# Interface mutations in a minibinder against 5-carboxymethyl-2-hydroxymuconate isomerase

The starting design is a 93-residue minibinder that lays its first and third helices against a largely helical face of 5-carboxymethyl-2-hydroxymuconate isomerase from Alphaproteobacteria. Every structure and binding effect described here is computed, not measured.

Target sequence: MPHLSIQYSPQLDQSHDIKALCEQLGEVMVETGVFPRAGVRVRAFPAHHEFVADGHPDNAFVAMQAFVGAGRSLEDKQGAGSAIYAVAEAFFSDRLAGGHFLLSFEIFENDPALSWKRNTILPRLKVEAEPR

Starting design: SSERRDRFILVYLKAMIRTLESPPHSRRPLRGGPPDPDEFLRRLRRAMRRGSEEDLRELLLEVARFRNPRDKQRVIRRLRRLVRRVRRRLERQ

A model of the two together, with the target as the first chain:
Amino acid sequence: MPHLSIQYSPQLDQSHDIKALCEQLGEVMVETGVFPRAGVRVRAFPAHHEFVADGHPDNAFVAMQAFVGAGRSLEDKQGAGSAIYAVAEAFFSDRLAGGHFLLSFEIFENDPALSWKRNTILPRLKVEAEPR
Amino acid sequence: SSERRDRFILVYLKAMIRTLESPPHSRRPLRGGPPDPDEFLRRLRRAMRRGSEEDLRELLLEVARFRNPRDKQRVIRRLRRLVRRVRRRLERQ
């Protein structure tokens, strides 16, 4: 089940709707067709303490990591990753136009022998989609 | 893989619509000014015809620079028509 973790400079809460970012990224993950909706999770954590590059007080960062299960081709992961990153780029296009912003994104593949999960959302969604 | 290409085209079109429908995050002046909607739409049609994900990504970045509400609504209307067309194409596959 895929999930996206975001760490970011807390100053961005003054200028950007990070909840909307999470919602938009969750939708793009589903729309790629690579990640089923029932497992998709996106969350963001403001950095309590940070240092960015030269320490300039205007510097801010957003770091994103996707954790995905095995079995997807490299092509599928690259295509989904490009779309996810492009949405984040568009979201922060104002900050990317300046000289005080770092945006990054990586995809990590889980070892199935080291992954445990139980999902009660998936069976609920199946029941709700059934015709009466 | 025309089905995969159409799926990614659809992802980018929907992302452009969501970006245009979002309130602007900043009031700062844009470098180079806002995009011309006619030129944007011409480039979008070319990118879709070529199946160029790189060009679609660049256009998504540019769509965030629209400020004029009339321009935004015009582009949103055209994007919604394109979404319907691509969806119909995918349904035939």

On binder helix 1, Phe8 rests on target Gly79, Val11 on target Glu31 and Thr32, and Tyr12 on target Ala83 and Ala86. Binder Arg4, Lys14 and Arg18 meet acidic target side chains. From helix 3, binder Arg57, Leu60 and Leu61 cover the target between Ala86 and Ala90. All mutations are in the binder, and each mutant is built on and compared with the running best, initially this design.

## Mutant 1

Threonine 19 to arginine leaves predicted affinity about level. The helix 1 threonine only grazes target Ala90, whereas arginine hydrogen-bonds to its backbone. The added bond brings no clear benefit, and threonine stays.

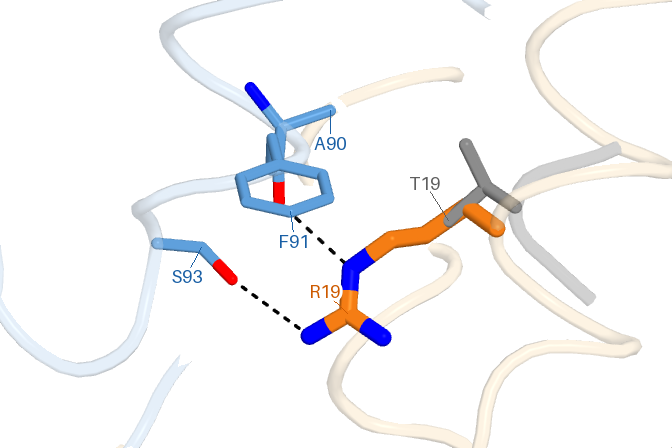
Threonine 19 to arginine, with the old side chain gray, the new one orange, and target Ala90, Phe91 and Ser93 blue. Throughout, dashed lines are the polar contacts of just the one model drawn; some don't hold up in repeat predictions, and the text doesn't count them.

## Mutant 2

Leucine 60 to valine is predicted to impair binding. Leucine nestles against target Ala86, Val87 and Ala90, while valine merely brushes the alanines. It is probably too short to cover this nonpolar patch.

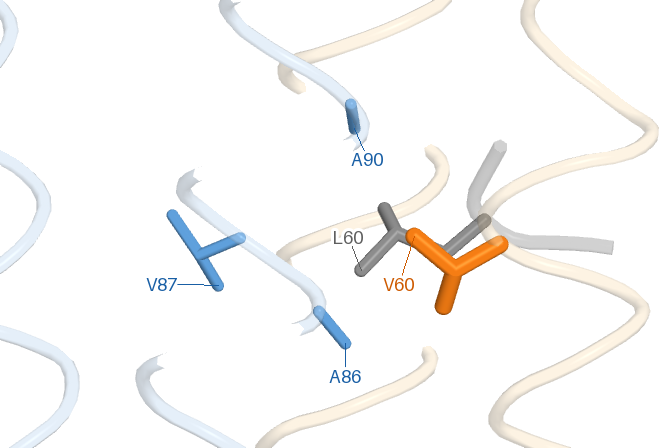
Leucine 60 to valine, beside target Ala86, Val87 and Ala90.

## Mutant 3

Valine 11 to isoleucine with leucine 60 to methionine comes out behind in the prediction. Both original residues pack against the target, and although their replacements remain hydrophobic, the mutant cannot be placed reliably. Neither mutation can be blamed individually.

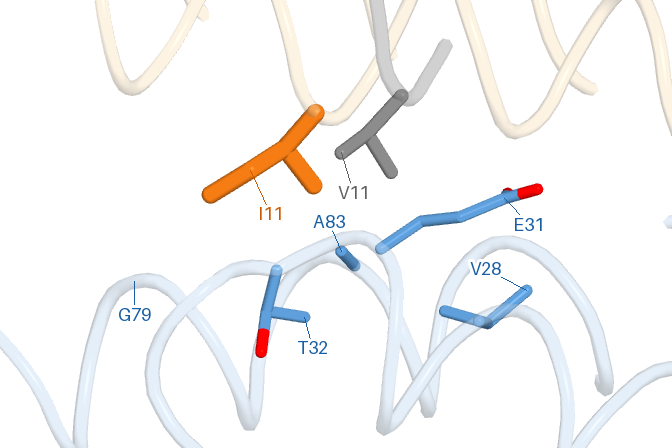
Valine 11 to isoleucine, near target Val28, Glu31, Thr32, Gly79 and Ala83.

## Mutant 4

With arginine 57 to tyrosine, computed binding holds steady. Tyrosine preserves the packing on target Ala86 and adds packing and a hydrogen bond with target Glu89. It seems an adequate substitute, but arginine is retained.

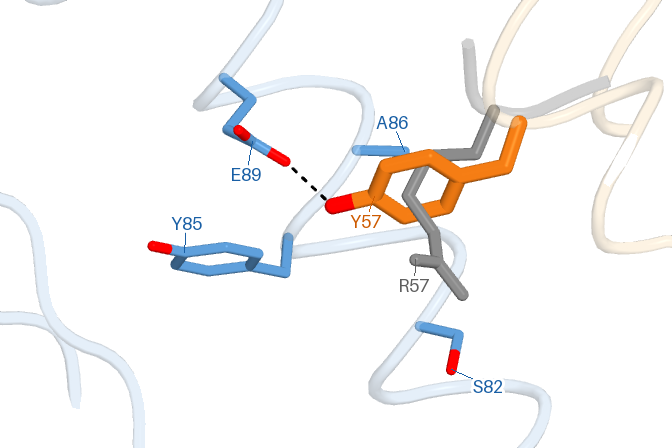
Arginine 57 to tyrosine, with target Ser82, Tyr85, Ala86 and Glu89.

## Mutant 5

Arginine 18 to alanine plus serine 26 to lysine makes little difference to predicted affinity. Position 18 trades a salt bridge with target Glu31 for packing on target Gln24, and loop position 26 leaves target Asp94. Neither original contact appears essential, though shifts elsewhere may compensate. The pair is not kept.

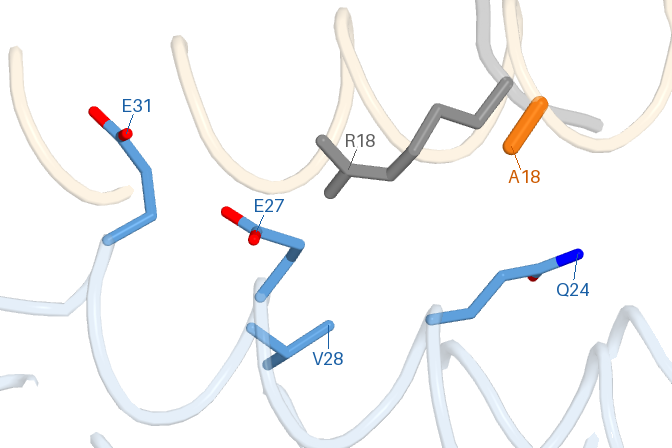
Arginine 18 to alanine, near target Gln24, Glu27, Val28 and Glu31.

## Mutant 6

Leucine 60 to glutamine sends computed binding down sharply. No dependable pose remains, plausibly because a polar amide is costly to bury on the nonpolar patch that leucine covers.

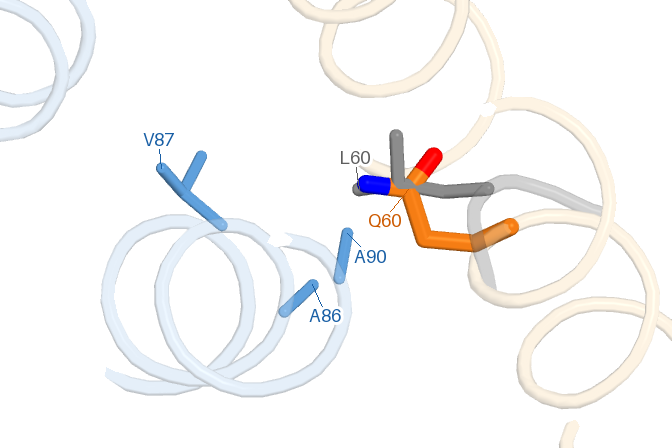
Leucine 60 to glutamine, with target Ala86, Val87 and Ala90.

## Mutant 7

Lysine 14 to leucine with arginine 57 to tyrosine comes out far behind in the prediction. The binder's placement becomes uncertain. Because the tyrosine alone is tolerated, suspicion falls on Leu14 or the combination. Leucine removes a positive charge beside target Glu31, which may explain the loss.

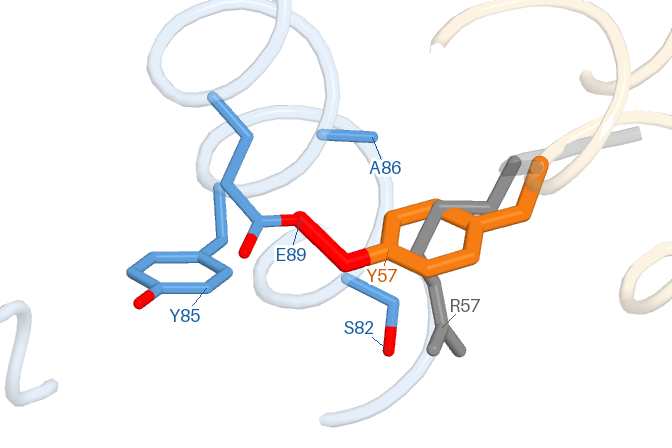
Arginine 57 to tyrosine in the double mutant, near target Ser82, Tyr85, Ala86 and Glu89.

## Mutant 8

Predicted affinity falls steeply with leucine 60 to threonine. The mutant has no well-defined docking. Threonine is as short as valine and also polar, so it probably suits the patch around target Val87 even less.

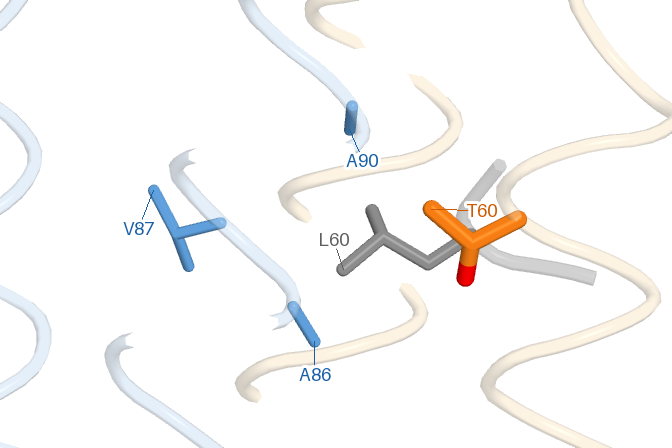
Leucine 60 to threonine, beside target Ala86, Val87 and Ala90.

## Mutant 9

Arginine 31 to asparagine is neutral in the prediction. Neither side chain makes lasting contact with the target from this binder loop, and the running best stands.

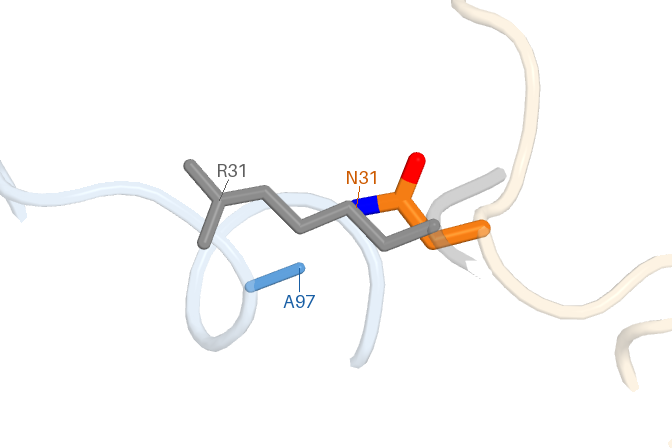
Arginine 31 to asparagine, with target Ala97.

## Mutant 10

Computed binding goes down with arginine 57 to asparagine. Arginine lies across target Ala86, and the shorter asparagine may lack that reach, though the mutant's pose is too uncertain to show it.

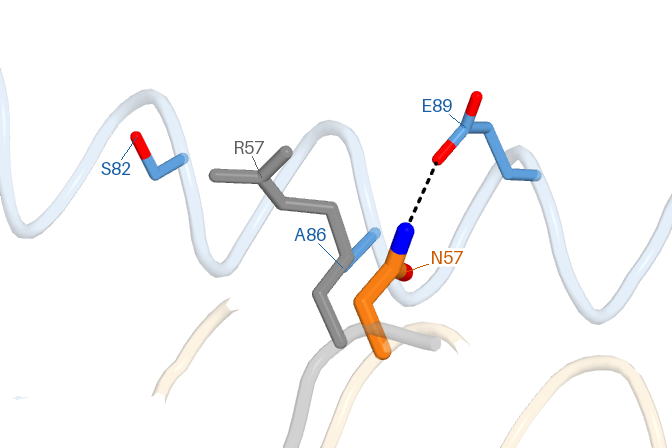
Arginine 57 to asparagine, near target Ser82, Ala86 and Glu89.

## Mutant 11

Arginine 57 to phenylalanine is predicted to impair binding severely. No trustworthy pose emerges. Phenylalanine differs from the tolerated tyrosine only by lacking a hydroxyl, suggesting that this position needs a polar tip within reach of target Glu89.

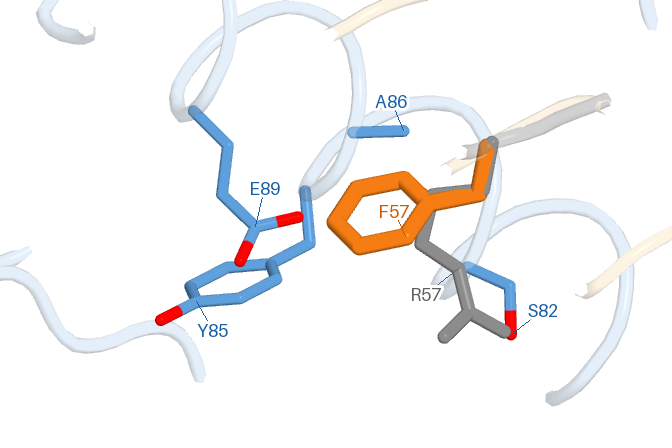
Arginine 57 to phenylalanine, laid onto the earlier design's pose, with target Ser82, Tyr85, Ala86 and Glu89.

## Mutant 12

Predicted affinity rises with phenylalanine 8 to tyrosine. The ring still rests on target Gly79, and the residue now also touches target Thr32 and hydrogen-bonds to the backbone of target Ala80. Binder Arg7 gains a bond to the target Thr32 backbone. The hydroxyl probably anchors a ring that already fits over the glycine. This mutant becomes the running best.

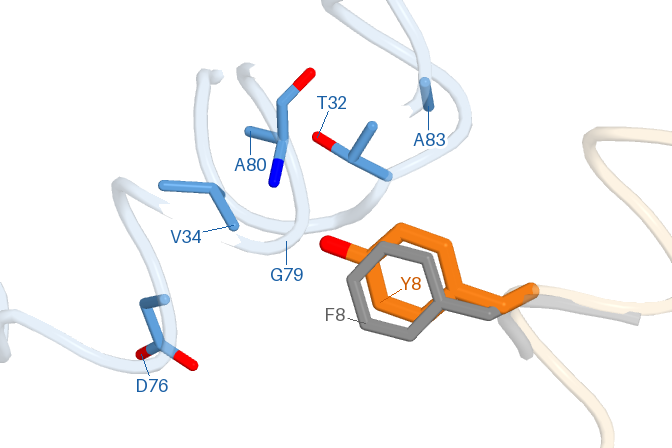
Phenylalanine 8 to tyrosine, among target Thr32, Val34, Asp76, Gly79, Ala80 and Ala83.

## Mutant 13

Glutamate 53 to glutamine with arginine 80 to glutamate comes out ahead in the prediction. On helix 3, glutamine hydrogen-bonds to the backbone of target Gly79, where glutamate has no stable contact. Binder position 80, on helix 4, engages the target in neither form. Binder Arg4 shifts from target Glu75 to target Thr32, Gly33 and Val34. The amide's ability to donate a hydrogen bond may help, but the mutations are not tested separately. Both join Tyr8 in the running best.

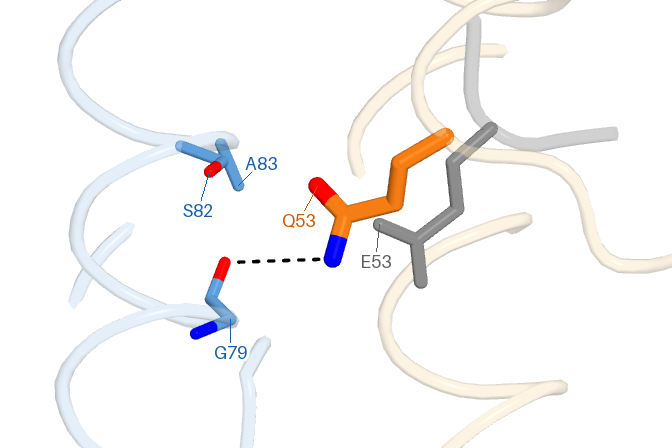
Glutamate 53 to glutamine, beside target Gly79, Ser82 and Ala83.

## Mutant 14

Serine 26 to glutamate with leucine 60 to glutamate greatly lowers computed binding. The complex can no longer be modelled with confidence. The serine only skims target Asp94, so the likelier cause is a charge replacing leucine against target Ala86 and Ala90.

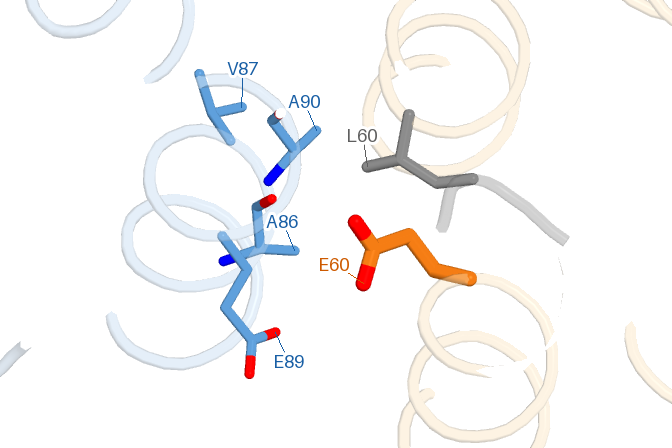
Leucine 60 to glutamate, with target Ala86, Val87, Glu89 and Ala90.

## Mutant 15

Arginine 7 to glutamine plus threonine 19 to lysine leaves computed binding essentially unchanged. On helix 1, glutamine keeps arginine's contact with target Thr32, while lysine adds hydrogen bonds to target Ser93 and the target Ala90 backbone. Extra bonds from position 19 again bring no evident gain, and neither mutation is kept.

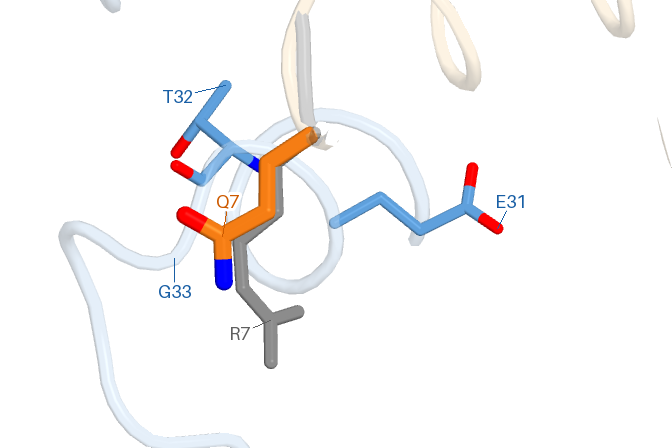
Arginine 7 to glutamine, near target Glu31, Thr32 and Gly33.

## Mutant 16

With glutamine 53 to phenylalanine, predicted affinity falls. The hydrogen bond to target Gly79 disappears and the ring finds no steady partner, supporting the inference that Gln53 contributes through its amide.

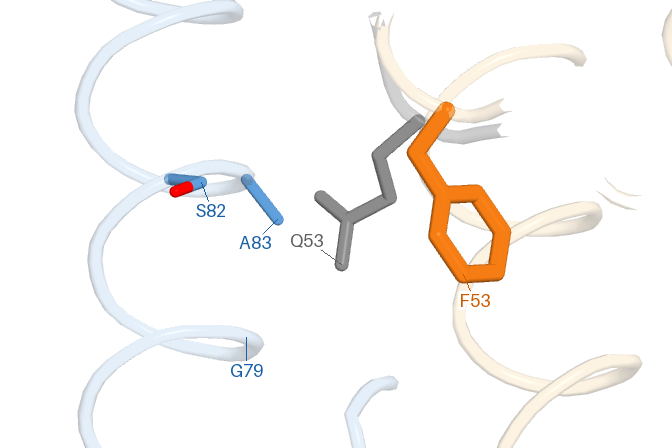
Glutamine 53 to phenylalanine, with target Gly79, Ser82 and Ala83.

## Mutant 17

Arginine 4 to tyrosine with leucine 61 to tyrosine is predicted to impair binding heavily. Position 4 loses its salt bridge to target Asp76 and its bonds to the backbone of target Thr32 and Gly33. Position 61 keeps target Glu89 but exchanges target Ala90 for Ser93 and Leu96. Losing the arginine's network is a plausible cause, although the added bulk at 61 may contribute.

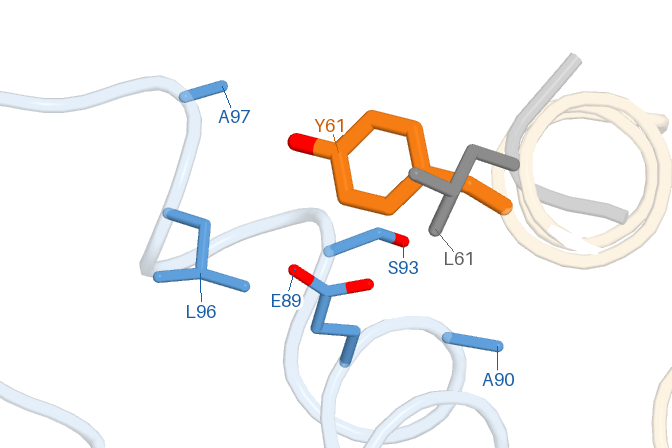
Leucine 61 to tyrosine, among target Glu89, Ala90, Ser93, Leu96 and Ala97.

## Mutant 18

Arginine 7 to aspartate with arginine 18 to aspartate comes out behind in the prediction. Position 7 still touches target Thr32, and position 18 goes from packing on target Gln24 to hydrogen-bonding with it. Binder Arg4 loses its bond to target Thr32. The new negative charges may be repelled by nearby target Glu31.

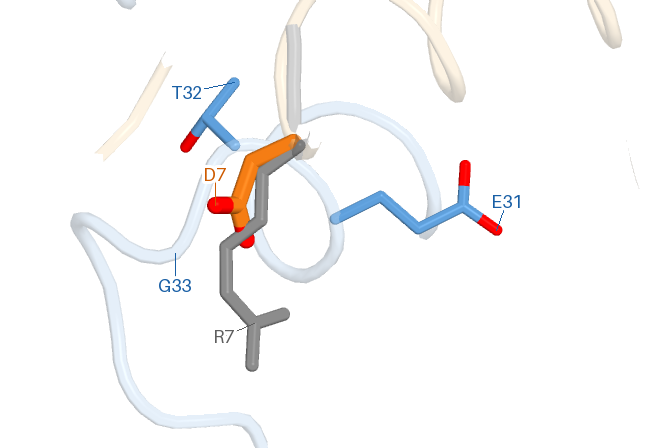
Arginine 7 to aspartate, beside target Glu31, Thr32 and Gly33.

## Mutant 19

For arginine 7 to histidine with leucine 60 to glutamine, computed binding drops a long way. Histidine keeps the contact with target Thr32, touches target Gly33 and bonds to the target Glu31 backbone. Glutamine stays against target Ala90 but replaces packing on target Ala86 with a backbone hydrogen bond. Given mutant 6, these polar bonds probably cannot repay the loss of leucine.

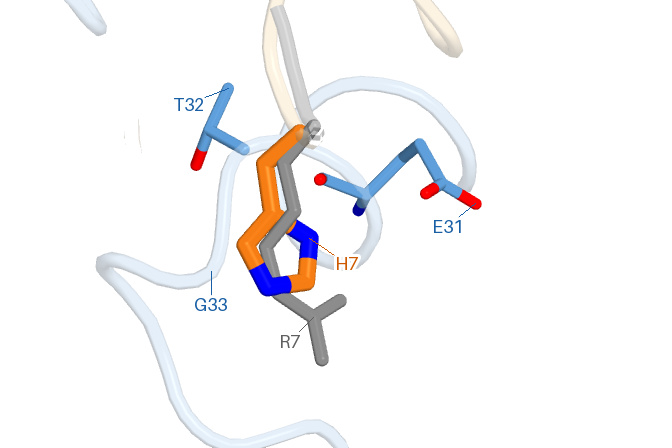
Arginine 7 to histidine, with target Glu31, Thr32 and Gly33.

## The final design and what the target wants

The best design overall is mutant 13, which carries phenylalanine 8 to tyrosine, glutamate 53 to glutamine and arginine 80 to glutamate. It comes out far ahead of the start in the prediction, with a confidently modelled interface.

Final design: SSERRDRYILVYLKAMIRTLESPPHSRRPLRGGPPDPDEFLRRLRRAMRRGSQEDLRELLLEVARFRNPRDKQRVIRRLERLVRRVRRRLERQ

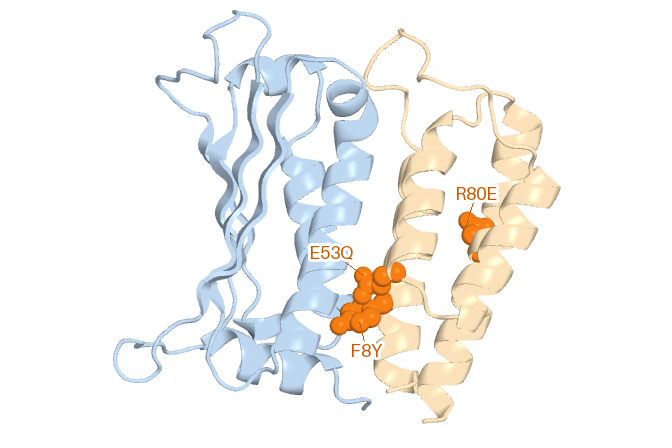
The final complex, with the target pale blue, the binder pale orange and side chains that differ from the start as orange spheres.

The predictions favor leucine at binder position 60, against target Ala86 and Ala90, and hydrogen-bond donors that reach the target backbone at Gly79 and Ala80, supplied by binder Gln53 and Tyr8. Position 57 does best with a long, polar-tipped side chain, such as the arginine that pairs with target Glu89 in the final design. Double mutants suggest, less firmly, keeping binder Arg4 and Lys14 opposite target Asp76 and Glu31, along with the packing of binder Val11 and Leu61.

The predictions disfavor short or polar residues at binder position 60, phenylalanine at 53 or 57, asparagine at 57, and paired acidic residues at 7 and 18. Extra hydrogen bonds from position 19 offer no clear predicted gain.